Interviewer: The binder covers a patch of strands and loops on an orphan protein from Gammaproteobacteria, where aromatic and charged side chains mingle.

The target: MNNYRVLFEFERPWFVSDLTTSKVSADGDLKLWFQVEYNDACKSIEIEGLDDLDLVSNLLQSEKVIISEELNTQRDFGTIRVECWVNGSYSEFWCSKAEL

The starting 93-residue minibinder: QHFNTRAEYVAGAKAAFRKAHKLYLEVKKDPKGARAKYEAFKRHFKETERIFRELLRKYAGEDPHADDINEVREAYPDGLYQRRFKRQVIAAQ

Co-folded model of the target and the binder:
């Protein structure tokens, strides 16, 4: 699929300066909020419904991240793609929701 | 299963997906035993995920959207596919 809308992205020299995970119940979706920072600027995003918790470690180590939403799909879940580069190695993860 | 080359990972991911897809088609054609087939589908789909993520980690860094990688990605992951299978299993109960 070639139809994606970028919601959030960063690359070096921006870095993850804060990251929080939470759940509202034992069976609830995992929420992940994080902030990136460069000089005095910062920006943040919350995502939830992760398919792989390795996303957390990848975000903390990434030199480049792109978070995008798949457009023109019949899916109503798993439409958020998080792409991470860690020391040149690429990983991608899928999530249910993203909110700026 | 362990693979050693990019082509082996691509072929392995496709093979695991075909096993999952076969189960989907079997239930669509004949719902007898749908629950057991859905459980087997989930295992093969998880194996597809494992192989694809290793393919990405090892070989996709310079071009994550190369044609051979996209062939695997377009076959997987498709959450709609899993959702359609689940609906068929529920309907067969």
């Amino acid at each position: 699929m070639n139809n994606y809308r970028v919601l959030f992205e960063f690359e070096r020299p921006w870095f993850v300066s804060d990251l929080t995970t939470s759940k509202v119940s034992a069976d609830g979706d995992l929420k992940l909020w994080f902030q990136v920072e460069y000089n005095d600027a910062c920006k943040s995003i919350e995502i939830e419904g992760l398919d792989d918790l390795d996303l957390v470690s990848n975000l903390l180590q990434s030199e480049k991240v792109i978070i995008s939403e798949e457009l023109n799909t019949q899916r109503d879940f798993g439409t958020i793609r998080v792409e991470c580069w860690v020391n040149g190695s690429y990983s991608e993860f899928w999530c249910s929701k993203a909110e700026l | 299963q362990h693979f050693n080359t990019r082509a082996e990972y691509v072929a392995g991911a496709k093979a695991a997906f075909r096993k999952a897809h076969k189960l989907y088609l079997e239930v669509k054609k004949d719902p007898k035993g749908a629950r057991a087939k859905y459980e087997a589908f989930k295992r093969h789909f998880k194996e597809t995920e494992r192989i694809f993520r290793e393919l990405l980690r090892k070989y996709a860094g310079e071009d994550p959207h190369a044609d051979d990688i996209n062939e695997v990605r377009e076959a997987y992951p498709d959450g709609l596919y899993q959702r359609r299978f689940k609906r068929q299993v529920i309907a067969a109960q």

Designer: Every structure and binding effect here is computed, not measured. Each mutant carries binder substitutions and is compared with the template, the best design so far.

Interviewer: Binder Arg53 forms a salt bridge with target Asp52, and loop residue Gly61 a backbone hydrogen bond with target Trp85. Is Arg53Asn with Gly61Leu a stronger or weaker candidate?

Designer: Neither; it is predicted to be equivalent, so the template stays. Both bonds go, but the binder shifts and Leu61 meets target Gly88 and Ser89. New contacts elsewhere may compensate.

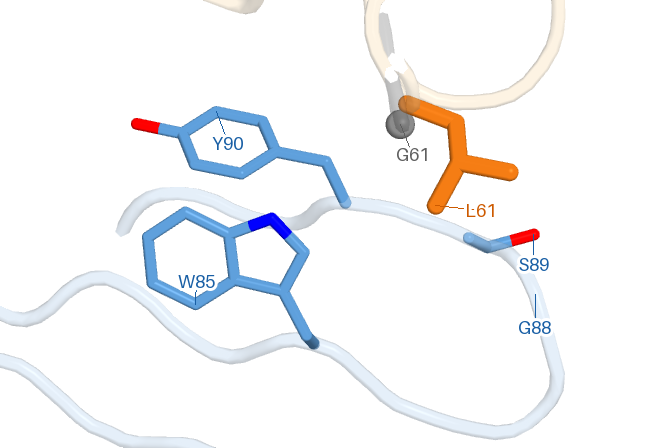
Gly61Leu near target Trp85 and Gly88, with the old residue gray, the new orange and the target blue. These views use one predicted model apiece and draw its polar contacts as dashes; the description keeps to bonds found in a majority of the models.

Interviewer: Loop residue His65 hydrogen-bonds to target Glu83. Would His65Tyr beat the template?

Designer: Most likely, yes, and it is carried forward. Tyrosine keeps the bond and also packs against Glu83, probably helped by its longer reach.

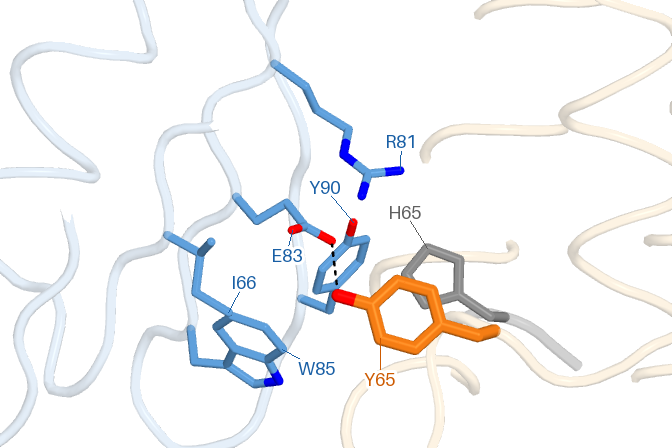
His65Tyr beside target Glu83.

Interviewer: In helix 3, Arg83 rests on target Phe77, while Phe85 has no steady partner. How does Arg83Ser with Phe85Tyr compare?

Designer: It outperforms the template in prediction and replaces it. In a shifted pose, Ser83 touches target Asp51 and binder Tyr81 reaches target Trp94; Tyr85 makes no lasting contact. Neither substitution can be credited alone.

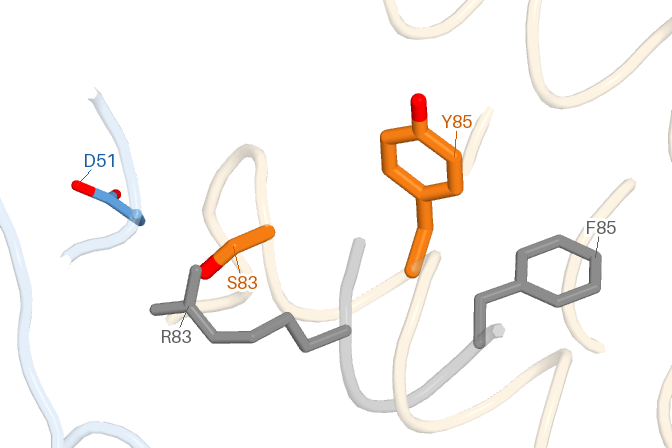
Arg83Ser and Phe85Tyr, with target Asp51.

Interviewer: Tyr65 holds target Glu83, and Tyr81 lies against target Arg75 and Trp94. Is Tyr65Phe with Tyr81Leu worse?

Designer: Yes, predicted binding is far worse, with no reliable placement. Losing Tyr65's hydroxyl or Tyr81's ring could be responsible.

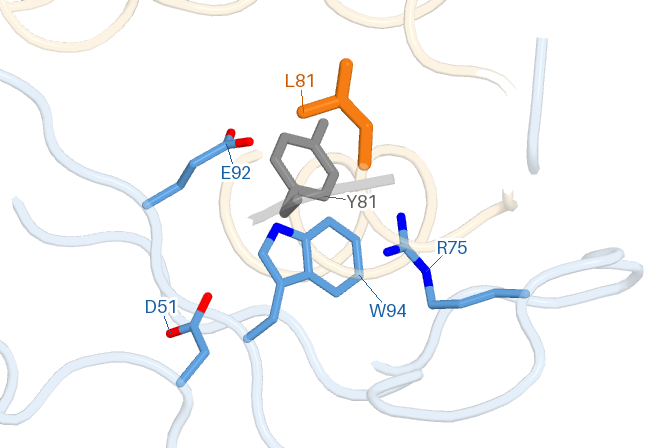
Tyr81Leu overlaid on the template's pose, near target Arg75 and Trp94.

Interviewer: Gly61 bonds to target Trp85, and Tyr81 has those same partners. Does Gly61Glu with Tyr81His leave binding unchanged?

Designer: No, computed binding drops sharply. His81 bonds to the backbone of target Gly49 and Trp94, but Glu61 only grazes target Gly88, and binder Pro64 leaves Trp85. The loop's losses may outweigh the gains.

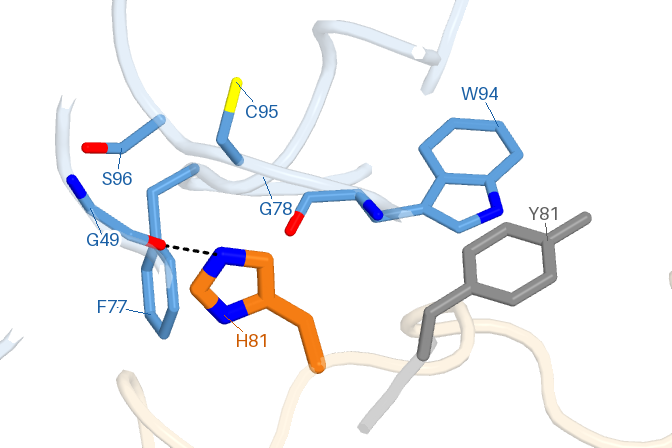
Tyr81His near target Gly49, Phe77 and Trp94.

Interviewer: Pro64 sits against target Trp85 and Tyr90, and Tyr65 against target Glu83. Is Pro64Leu with Tyr65Ile stronger or weaker?

Designer: Much weaker, the prediction suggests, with no dependable pose. The loop loses both proline's rigidity and a hydrogen-bonding side chain; either might matter.

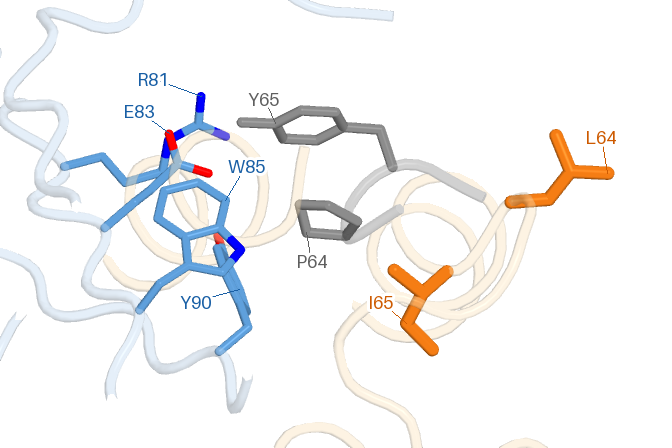
Pro64Leu and Tyr65Ile overlaid on the template's pose, near target Glu83, Trp85 and Tyr90.

Interviewer: Loop residue Ala60 touches target Tyr90. Would Ala60Gly beat the template?

Designer: Probably not; it is expected to fall far short, and its placement is uncertain. Removing the methyl group presumably costs packing and loosens the loop.

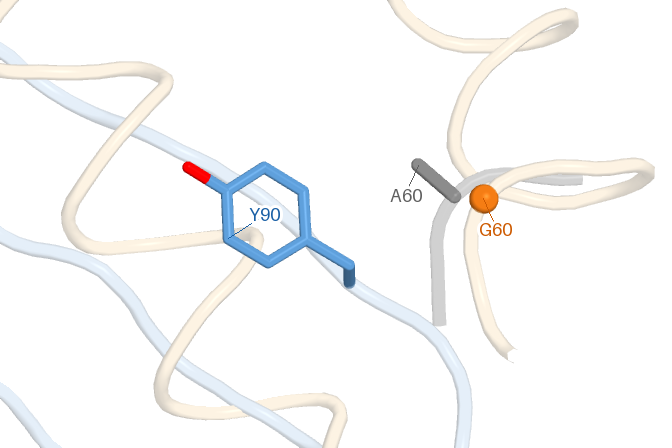
Ala60Gly overlaid on the template's pose, beside target Tyr90.

Interviewer: Leu56, in helix 2, packs against target Tyr90 and Glu92. How does Leu56Val compare?

Designer: Its predicted affinity is far lower. The binder shifts, and Val56 touches only Tyr90. Valine seems too short to span both, and its branching suits helices less.

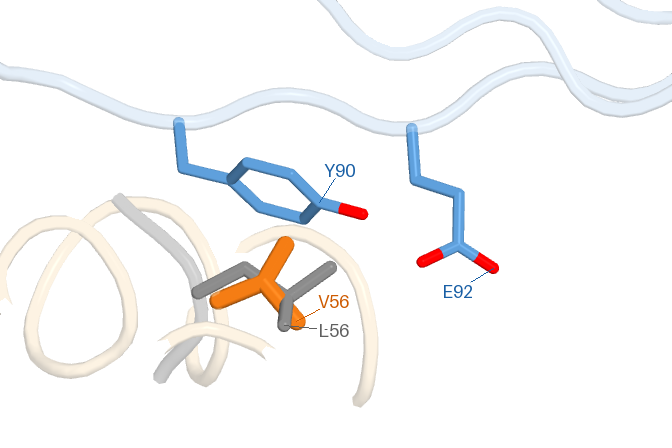
Leu56Val with target Tyr90 and Glu92.

Interviewer: Arg73, in helix 3, forms a salt bridge with target Glu92. Is Arg73Tyr worse?

Designer: Yes, far worse by computation, and no convincing pose emerges. A neutral ring cannot replace the charge pairing, which likely explains it.

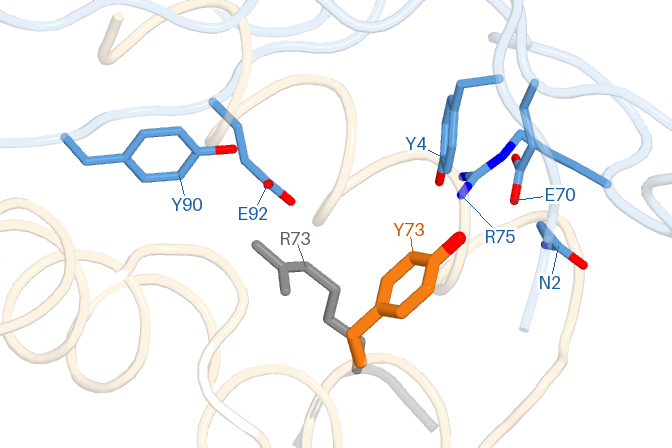
Arg73Tyr overlaid on the template's pose, near target Tyr90 and Glu92.

Interviewer: Does Gly61Met, at the backbone bond to target Trp85, leave binding unchanged?

Designer: No, predicted binding goes down. Met61 touches target Trp85, Gly88 and Ser89, but the bond disappears, and binder Pro64 slips off Trp85 as the pose moves. The added packing apparently falls short of compensating.

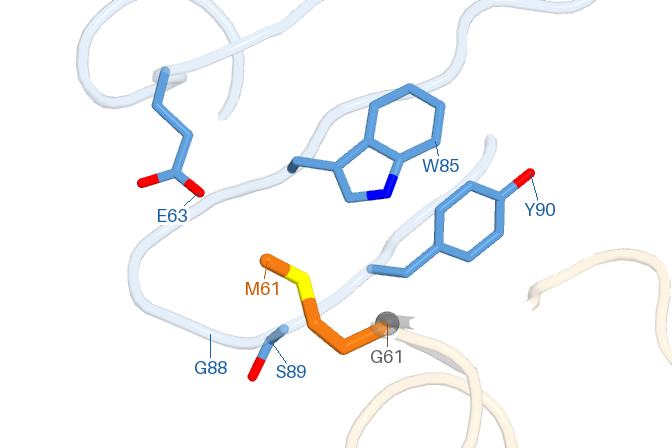
Gly61Met near target Trp85, Gly88 and Ser89.

Interviewer: Leu56 spans target Tyr90 and Glu92. Is Leu56Tyr stronger or weaker?

Designer: Weaker, as modelled. Tyrosine keeps both partners, but the binder moves and its Tyr81 loses target Trp94. The ring may be too bulky for the original fit.

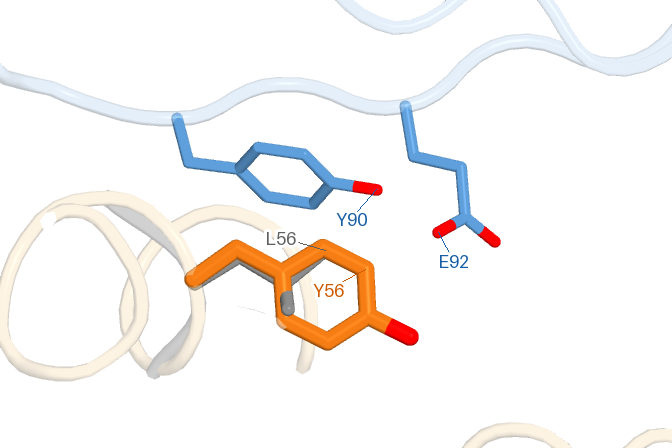
Leu56Tyr with target Tyr90 and Glu92.

Interviewer: Would Ala60Ile, at the contact with target Tyr90, beat the template?

Designer: Probably not; predicted binding is much poorer, without a trustworthy pose. Since glycine also does badly, the space seems sized for a methyl group.

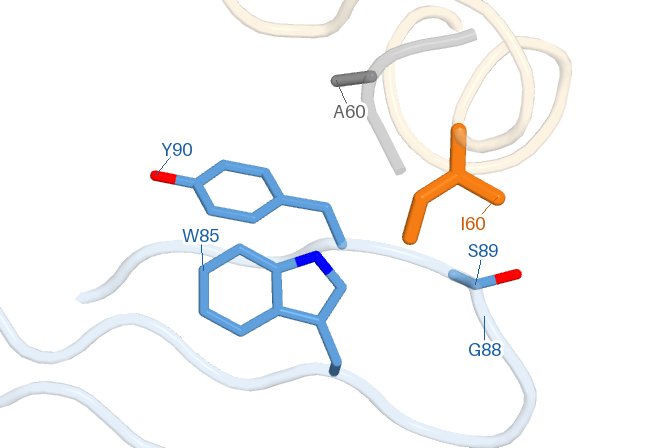
Ala60Ile overlaid on the template's pose, near target Trp85 and Tyr90.

Interviewer: How does Gly61Pro compare, again where the backbone bonds to target Trp85?

Designer: It falls far short in prediction. Pro61 touches target Gly88, but the bond and binder Pro64's contact with Trp85 vanish. Proline restricts the backbone and lacks an amide hydrogen, which may upset this loop.

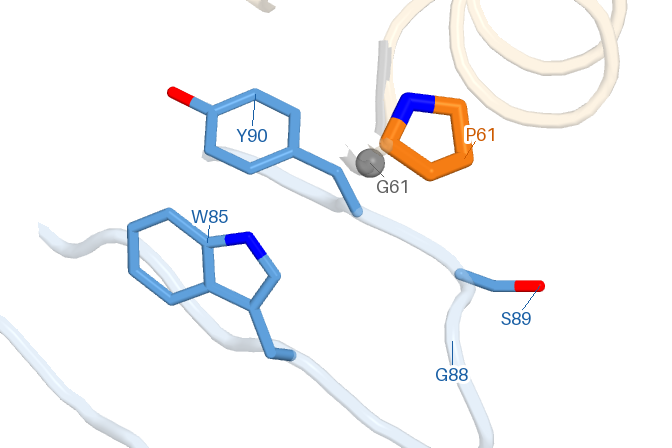
Gly61Pro near target Trp85 and Gly88.

Interviewer: Is Ala60Glu, replacing the methyl against target Tyr90, worse?

Designer: Yes, it is predicted to be much worse, with no settled placement. A larger, charged group plausibly fits poorly in that snug space.

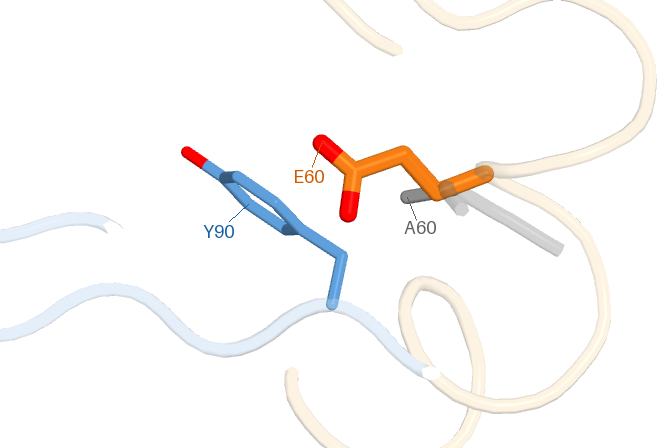
Ala60Glu overlaid on the template's pose, beside target Tyr90.

Interviewer: Arg73 pairs with target Glu92. Does Arg73Lys leave binding unchanged?

Designer: Yes, essentially unchanged in prediction, so arginine stays. Lysine keeps the salt bridge, despite lying near positive target Arg81. Set beside tyrosine, this suggests that charge is what counts.

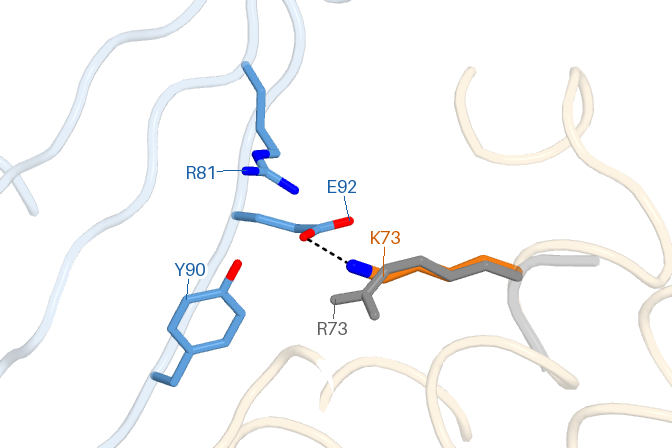
Arg73Lys with target Arg81 and Glu92.

Interviewer: Pro77, in helix 3, has no steady target contact. Is Pro77Arg stronger or weaker?

Designer: Far stronger, the prediction says, and it becomes the template. Arg77 forms a salt bridge with target Glu70, hydrogen-bonds to target Tyr4 and the Gly78 backbone, and packs against target Trp94 and Arg75, despite the latter's like charge. As the pose shifts, binder Arg73 gains Trp94 while Tyr81 loses it, and Pro64 leaves target Trp85. Arginine's long chain and charged tip probably suit this aromatic and polar patch.

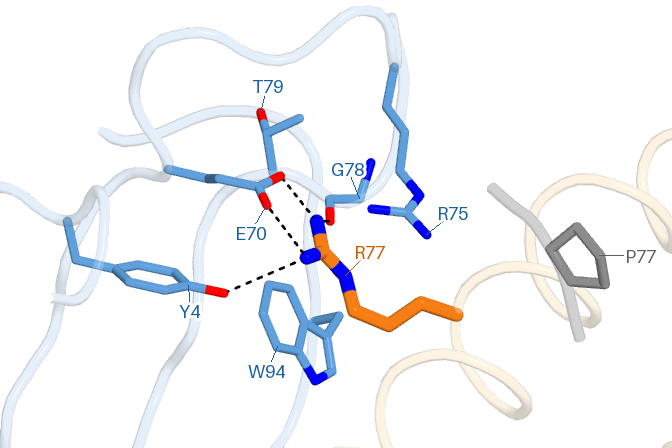
Pro77Arg among target Tyr4, Glu70, Arg75, Gly78 and Trp94.

Interviewer: Which design is best overall?

Designer: That one, carrying His65Tyr, Pro77Arg, Arg83Ser and Phe85Tyr. It has a confidently modelled interface and is predicted to bind far better than the start.

Its sequence: QHFNTRAEYVAGAKAAFRKAHKLYLEVKKDPKGARAKYEAFKRHFKETERIFRELLRKYAGEDPYADDINEVREAYRDGLYQSRYKRQVIAAQ

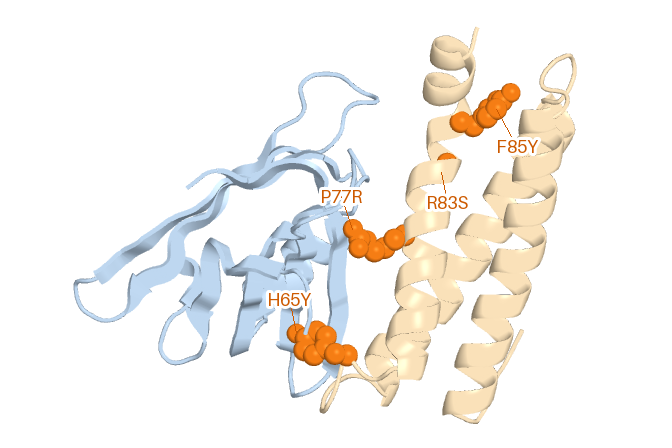
The final complex, target pale blue and binder pale orange, with changed side chains as orange spheres.

Interviewer: So what does this target want from a binder?

Designer: The predictions favor a close fit around target Tyr90, with leucine at binder position 56 and alanine at 60; the smaller and larger replacements all lose ground. They favor keeping Gly61 for its backbone bond to target Trp85, although leucine there breaks even alongside Arg53Asn. Tyrosine at 65 suits target Glu83. Helix 3 does best with a positive side chain at 73 for target Glu92, and arginine at 77 for target Tyr4, Glu70 and Trp94.

The case for Ser83, Tyr85, Pro64 and Tyr81 is less certain, since those positions change only in pairs. The predictions argue against resizing 56 or 60, putting proline or methionine at 61, and trading the charge at 73 for a neutral ring.